Client: What chemical problem does this site on the DinB family protein from Alishewanella pose?

Consultant: It is mostly helical, with leucines, isoleucine and alanine lying among glutamines and charged residues. A binder must cover the greasy parts while giving the polar groups suitable partners.

Client: The target sequence is: MLDKILEQNRQQLDVIDAILRQVSAADYQKVLALPGEPSVGKHVRHVLGHYQQLQQGLQTGMLDYRQRERQQLIETNPLAALGLLQQQLDWLATLAGCEAIPIFHYQCAEGKGHSCLLRELDFVASHTVHHLAILQIVLLQLGYQLPAEAGVHSSTLEYRRCAP

The starting nanobody, numbered sequentially rather than by an antibody scheme, is: QVQLVESGGGSAQPGGSLRLSCAVSGSIFAVLAMGWFRQAPGKQRELVARIENHEREINYADSVKGRFTISRDNGWNTVYLQSNSLKPEDSAVYYCNVEAFLNGDDKLYEYWGQGTQVTVSS

Modelled complex:
């Protein structure tokens, strides 16, 4: 179960990797005249920021995605984002084959709760799907092509691979 | 603020082995490359081996291919050079090199260690 969700997270981050290698530095930062004023860099920052908080929460035992610090470098510099992404992929690889699923605390509006790595990996994967869907729209407006599988949930992806 | 600490240098006989290590510390946002260079007396500094994060690529100088192996830890905090089948011509000062972004800075910086001497008896 953990290995399956780790693979899903890795596959989705591989799509971010491909985006970062394809998009020019100028287009990465370009803010489009669409609702929410998106840029490629803003949505990459949201994705990588969640992985940073999950990694930090696993280390400290306390997870709070609301404490995510905005890192301008991720939003503006695709080379820096690539460096961080590769380190996050290496971190995810260290979790493979783990038999004990870590449990940690999280902060919510009503107090403190508990969560586990499996639940949080599933959450950040789903969150990434939403940002990839927006990224597909942004990149098409900038004149780029994305793999057909970008922004598609893991279950839908398996269906497409099984269907001829 | 970034510190590179090299170790593992010293003397070896021809055909021997040495393992160099370089520990990297400081307020680093992301490491893009780690590597080893060397400089013999009267010669220019030359690349020995390099690992690039964003290219997922390892490069070796022709003179060390098949004899030297570069590796790193998963956290990008330490880079190693396993130097086998040493020859007298491998005698040099070996320098650790790191390219990184720092926290709160948008520039890519290059850092060098102080160097560690490798001497292979003739």
């Amino acid at each position: 179960m953990l290995d399956k969700i780790l693979e899903q997270n890795r596959q989705q981050l591989d799509v971010i990797d491909a985006i970062l290698r394809q998009v020019s530095a100028a287009d990465y930062q370009k803010v489009l005249a669409l609702p929410g004023e998106p840029s490629v860099g803003k949505h990459v920052r949201h994705v990588l920021g969640h992985y940073q908080q999950l990694q930090q929460g696993l280390q400290t035992g306390m997870l709070d995605y609301r404490q995510r610090e905005r890192q301008q470098l991720i939003e503006t510099n695709p080379l820096a984002a690539l460096g961080l992404l590769q380190q996050q992929l290496d971190w995810l690889a260290t979790l493979a084959g783990c038999e004990a699923i870590p449990i940690f605390h999280y902060q919510c509006a009503e107090g403190k709760g508990h969560s586990c790595l499996l639940r949080e990996l599933d959450f950040v994967a789903s969150h990434t799907v939403h940002h990839l869907a927006i990224l597909q729209i942004v990149l098409l407006q900038l004149g780029y092509q994305l793999p057909a599988e970008a922004g598609v949930h893991s279950s839908t992806l398996e269906y497409r691979r099984c269907a001829p | 603020q970034v510190q590179l600490v090299e170790s593992g240098g010293g003397s070896a006989q021809p055909g021997g082995s040495l393992r160099l290590s370089c520990a990297v510390s400081g307020s680093i946002f992301a490491v893009l490359a780690m590597g080893w260079f060397r400089q013999a007396p009267g010669k220019q500094r030359e690349l020995v081996a390099r690992i690039e994060n964003h290219e997922r690529e390892i490069n070796y100088a022709d003179s060390v291919k098949g004899r030297f192996t570069i590796s790193r830890d998963n956290g990008w905090n330490t880079v190693y050079l396993q130097s086998n089948s040493l020859k007298p011509e491998d005698s040099a000062v070996y320098y650790c090199n790191v390219e990184a972004f720092l926290n709160g800075d948008d520039k890519l910086y290059e850092y060098w260690g102080q160097g560690t001497q490798v001497t292979v008896s003739s």

Consultant: All structures and outcomes here are computed, with each mutation's effect inferred from a modelled interface rather than measured. Initially, the binder's CDR1 lies over the target's hydrophobic patch, CDR2 reaches target Asp17 and Arg21, and CDR3 covers target Leu73 and Ala80. Framework Arg72 and Trp76 engage target Asp90. Each trial is compared with the incumbent, the best design so far.

Client: What does F29D+A30N+R56G do?

Consultant: It is a far poorer predicted binder. With no reliable pose, only the old contacts offer clues. Binder Phe29 covers target Leu73, Ile74, Ala80 and Leu84, Ala30 rests on target Gly83, and Arg56 forms a salt bridge with target Asp17. Putting polar groups on that patch and deleting the bridge could both be costly.

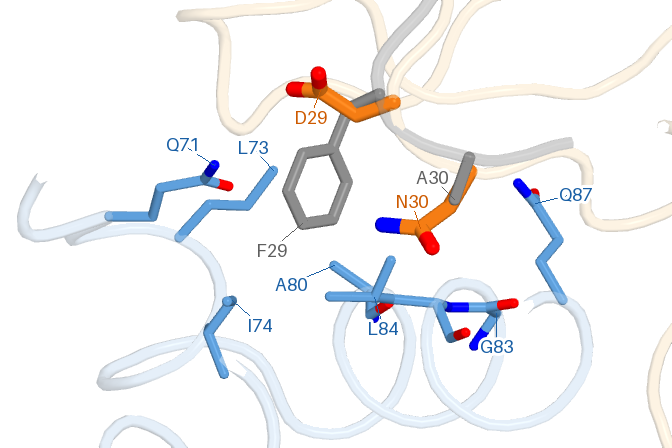
F29D and A30N laid onto the earlier pose near target Leu73, Ile74, Gly83 and Leu84, with old side chains gray, new ones orange and target residues blue. In every panel, a dashed line is a polar contact in that particular model; the text goes by what most predictions agree on, which may be fewer bonds.

Client: And A30V+N53P+E55L?

Consultant: This ranks better and becomes the incumbent. Binder Val30 reaches target Leu84 as well as Gly83, plausibly a better hydrophobic fit. Pro53 stays against target Gln86 but gives up asparagine's hydrogen bond to the Gly83 backbone. Position 55 only grazes target Arg21 either way. Meanwhile, binder Trp76 gains packing on target Gln86, Arg56 loses its hydrogen bond there, and Phe29 loses target Ala80 and Leu84. No single mutation can take the credit.

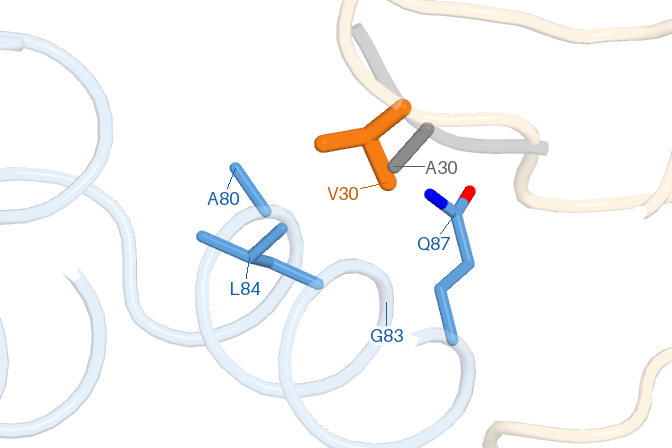
A30V beside target Gly83 and Leu84.

Client: What about V31T+R56Q+F101W?

Consultant: Predicted affinity is much lower, and no dependable pose emerges. In the incumbent, binder Val31 hydrogen-bonds to target Gln87 through its backbone, which threonine could also do. However, glutamine lacks Arg56's charge for target Asp17, and tryptophan may crowd Phe101's place on target Leu73 and Ala80.

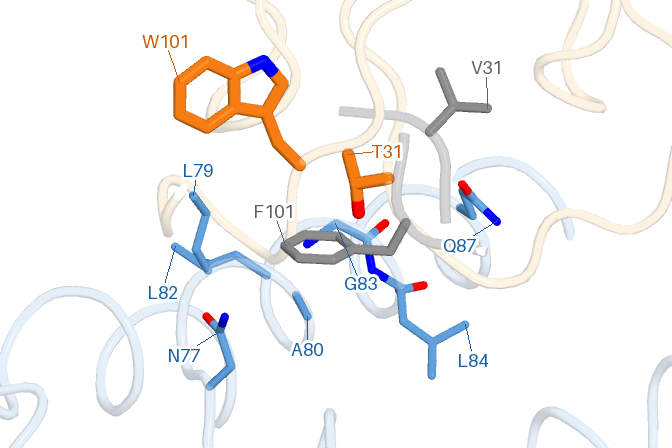
F101W and V31T placed on the earlier pose, with target Asn77, Ala80 and Gln87.

Client: How does L55T+F101G+D106Y fare?

Consultant: It ranks far worse, with no trustworthy placement. Binder Leu55 and Asp106 only brush target Arg21 and Leu73, respectively. Stripping the Phe101 ring from target Leu73 and Ala80 is the likeliest cause, though this trial doesn't isolate it.

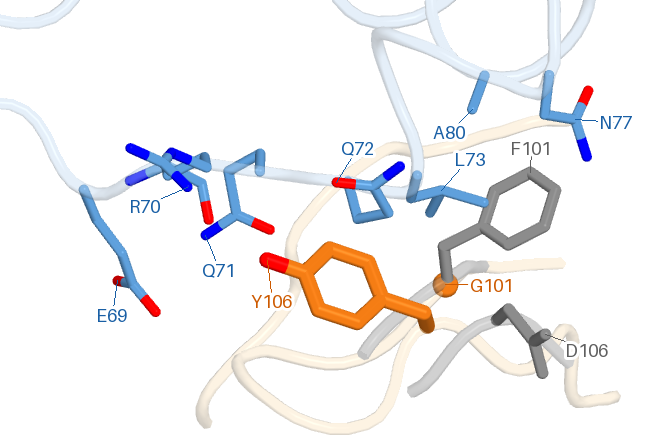
D106Y and F101G overlaid on the earlier pose near target Gln71, Leu73 and Ala80.

Client: What happens with V31I?

Consultant: It is expected to help, and it joins the incumbent. Binder Ile31 keeps the backbone hydrogen bond to target Gln87, while neighboring Leu32 loses its packing on target Leu79. The contacts don't explain the gain.

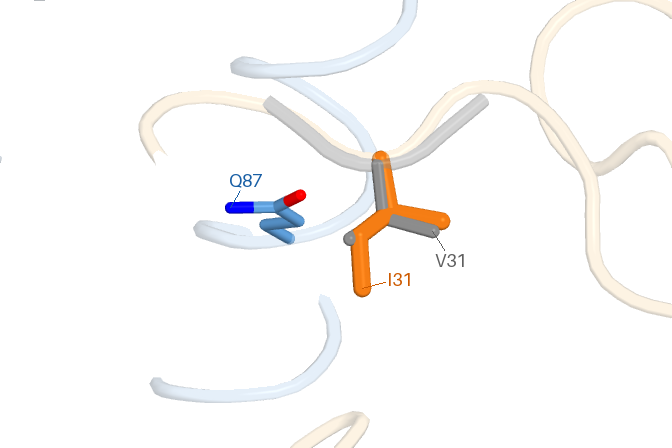
V31I next to target Gln87.

Client: And H54Y+R56G+N103D?

Consultant: That combination is computed to be strongly unfavorable. Binder Tyr54 keeps histidine's backbone hydrogen bond to target Arg21 and packing on Leu82, adding Leu79. But Gly56 loses the salt bridge to target Asp17. Binder Asn103 only skims target Gln71, whereas Asp103 sits near target Glu69, where like charges may repel.

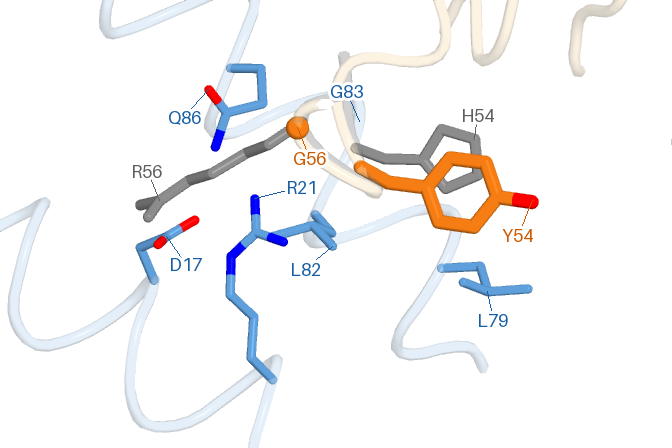
H54Y and R56G with target Asp17, Arg21, Leu79 and Leu82.

Client: What comes of L32V+N103R+D105L?

Consultant: Predicted affinity is lower. Binder Val32 packs against target Leu79, which leucine only grazes, Arg103 finds no lasting partner, and position 105 still just brushes target Leu73. Binder Val30, Pro53 and His54 gain contacts with target Ala80, Arg21 and Leu79, respectively. Added contacts need not mean a better design, and these leave the decline unexplained.

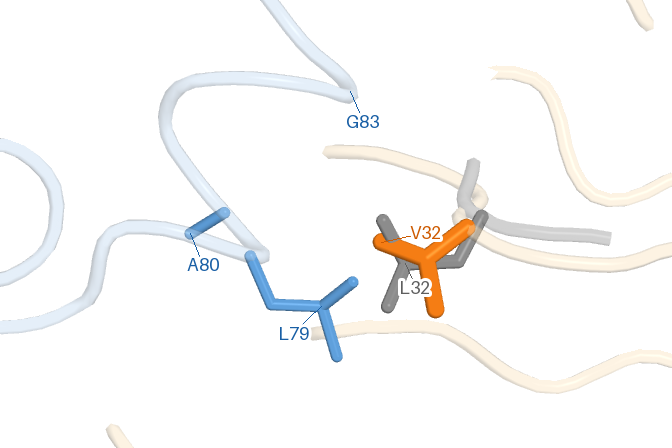
L32V near target Leu79, Ala80 and Gly83.

Client: What about R56P?

Consultant: It is expected to hurt. Binder Arg56 pairs with target Asp17 and lies against Arg21 despite their like charges. Proline holds neither, and new packing between binder His54 and target Leu79 apparently fails to compensate.

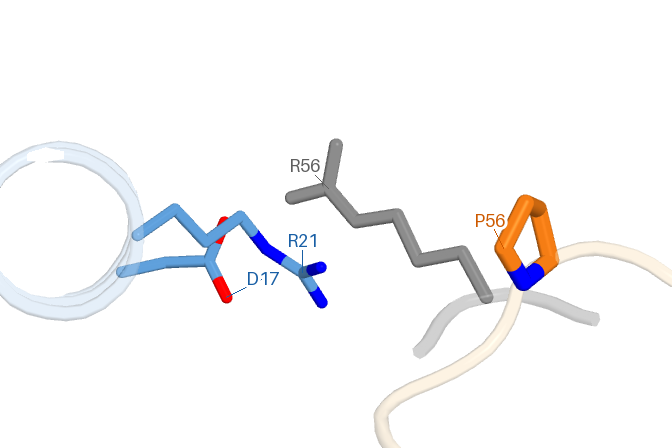
R56P with target Asp17 and Arg21.

Client: And N103D by itself?

Consultant: It ranks worse. Binder position 103 goes from a faint touch on target Gln71 to no stable contact, while Leu32 regains target Leu79. An unpaired charge near the interface may be a liability, but the contacts say little.

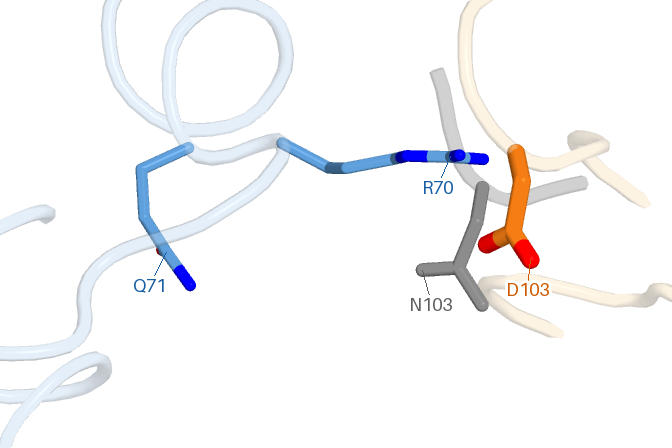
N103D near target Arg70 and Gln71.

Client: How about H54Y alone?

Consultant: The result is a poorer predicted binder. Tyrosine preserves the backbone bond to target Arg21 and the packing on Leu82, and both it and binder Leu32 gain target Leu79. Yet binder Pro53 comes off target Gln86, and Arg56 stops packing against target Arg21. The larger ring may unsettle its CDR2 neighbors.

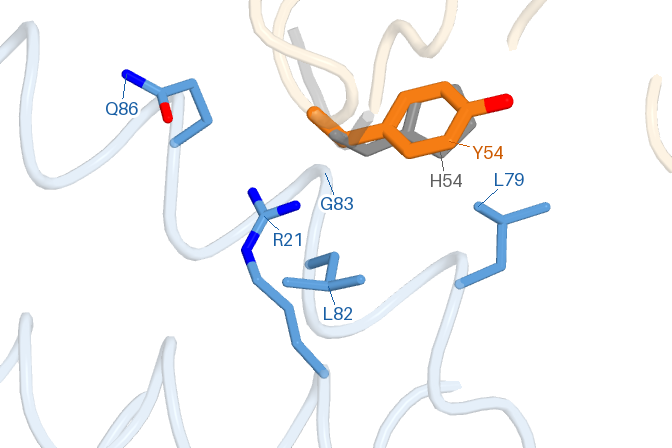
H54Y among target Arg21, Leu79, Leu82 and Gln86.

Client: And R56G alone?

Consultant: It is computed to be unfavorable. Glycine abandons the salt bridge to target Asp17 and the packing on Arg21. Since glycine and proline both fall short, the missing side chain probably matters more than backbone flexibility.

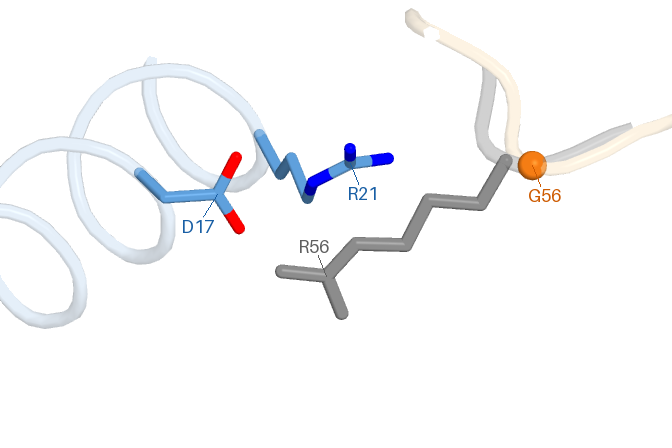
R56G beside target Asp17 and Arg21.

Client: What does R56K do?

Consultant: Predicted affinity drops. Binder Lys56 keeps the bridge to target Asp17 and the packing on Arg21, and Leu32 regains target Leu79, so the contacts give no clear cause. Charge alone seems insufficient. Arginine's flat guanidinium group may pair or stack better here.

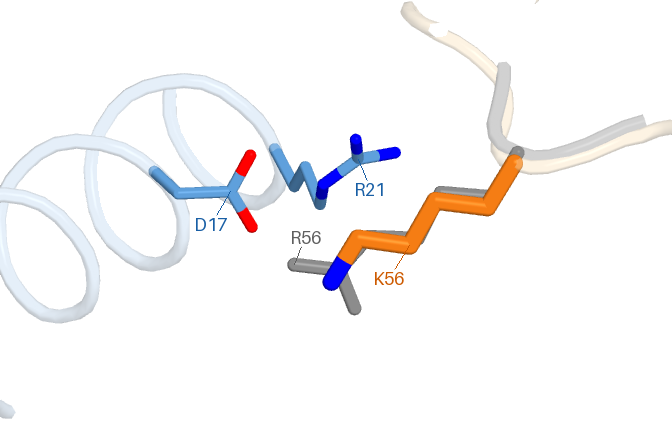
R56K with target Asp17 and Arg21.

Client: And F101L?

Consultant: It is expected to hurt badly. The modelled complex has no convincing pose once leucine replaces the binder's ring on target Leu73 and Ala80. Leucine is hydrophobic too, so this spot probably needs the ring's reach or flat shape.

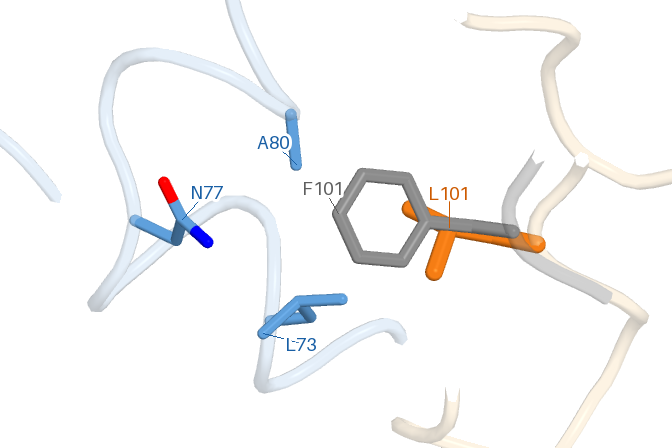
F101L set onto the earlier pose, with target Leu73, Asn77 and Ala80.

Client: What about L32Y+A33S+H54Y?

Consultant: This is a much poorer predicted binder, and its placement is unreliable. In the incumbent, Leu32 skims target Leu79 and Gly83, Ala33 has no lasting target contact, and His54 meets target Arg21 and Leu82. H54Y already ranks worse alone, and another tyrosine near target Leu79 might add crowding.

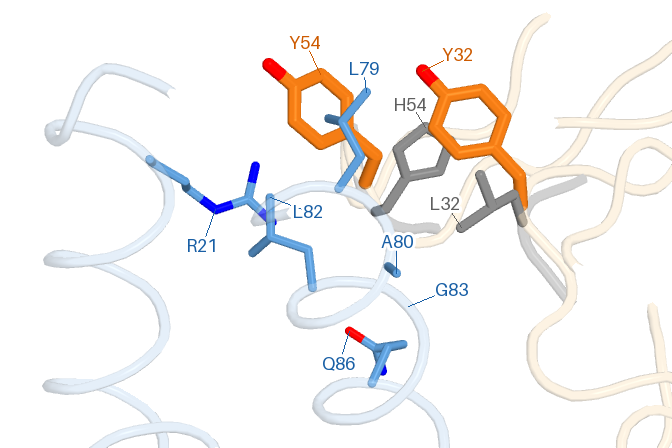
H54Y and L32Y superimposed on the earlier pose near target Arg21, Leu79, Leu82 and Gly83.

Client: How does F101Y+N103D+Y109R fare?

Consultant: It ranks better and becomes the incumbent. Binder Tyr101 keeps a ring on target Leu73 and Ala80 and adds a hydrogen bond to Asn77. Asp103, replacing the asparagine that grazes target Gln71, now packs against target Arg70 and forms a salt bridge with it. Position 109 has no stable target contact either way, and binder Phe29 gains a backbone hydrogen bond to target Gln87. Because N103D alone ranks worse, its accompanying mutations may position the loop to give aspartate a partner, but their shares can't be separated.

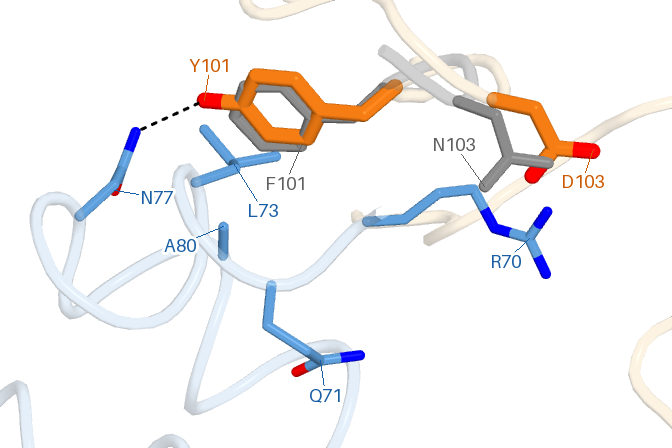
F101Y and N103D with target Arg70, Leu73, Asn77 and Ala80.

Client: Which design is best overall?

Consultant: The one carrying A30V+V31I+N53P+E55L+F101Y+N103D+Y109R, which is a far better predicted binder than the start and has a confidently modelled interface. Its sequence is: QVQLVESGGGSAQPGGSLRLSCAVSGSIFVILAMGWFRQAPGKQRELVARIEPHLREINYADSVKGRFTISRDNGWNTVYLQSNSLKPEDSAVYYCNVEAYLDGDDKLREYWGQGTQVTVSS

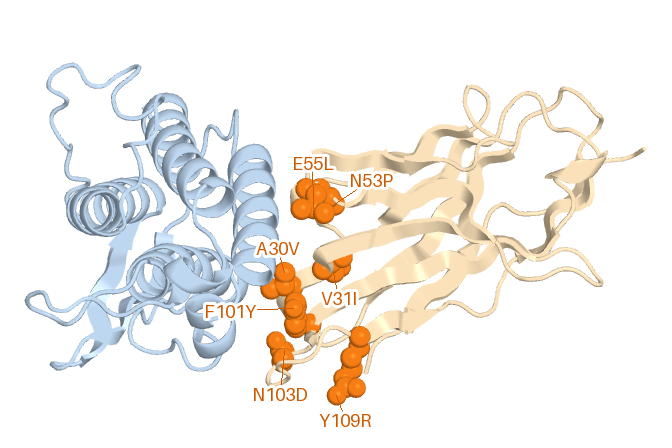
The whole final complex, with the target pale blue, the binder pale orange and side chains that differ from the start as orange spheres.

Client: So what does this target want from a binder?

Consultant: The predictions favor a hydrophobic center with matched polar partners around it. The best design puts Phe29 on target Leu73, Ile74 and Leu84, and Val30 on target Gly83 and Leu84. Isoleucine is preferred to valine at binder position 31, whose backbone bonds to target Gln87. Position 101 appears to need a phenylalanine-sized ring over target Leu73 and Ala80, with tyrosine also reaching Asn77.

Around that center, the predictions favor binder Arg56 against target Asp17 and the compact His54 by target Arg21 and Leu82. Binder Asp103 appears useful only when it can pair with target Arg70. Framework Arg72 and Trp76 hold target Asp90, though no trial varies them.

The predictions argue against leucine at binder position 101, tyrosine at 54, and glycine, proline or even lysine at 56. Less certainly, since these appear only in combinations, they disfavor polar replacements at 29 and 30, tyrosine at 32, and glycine or tryptophan at 101.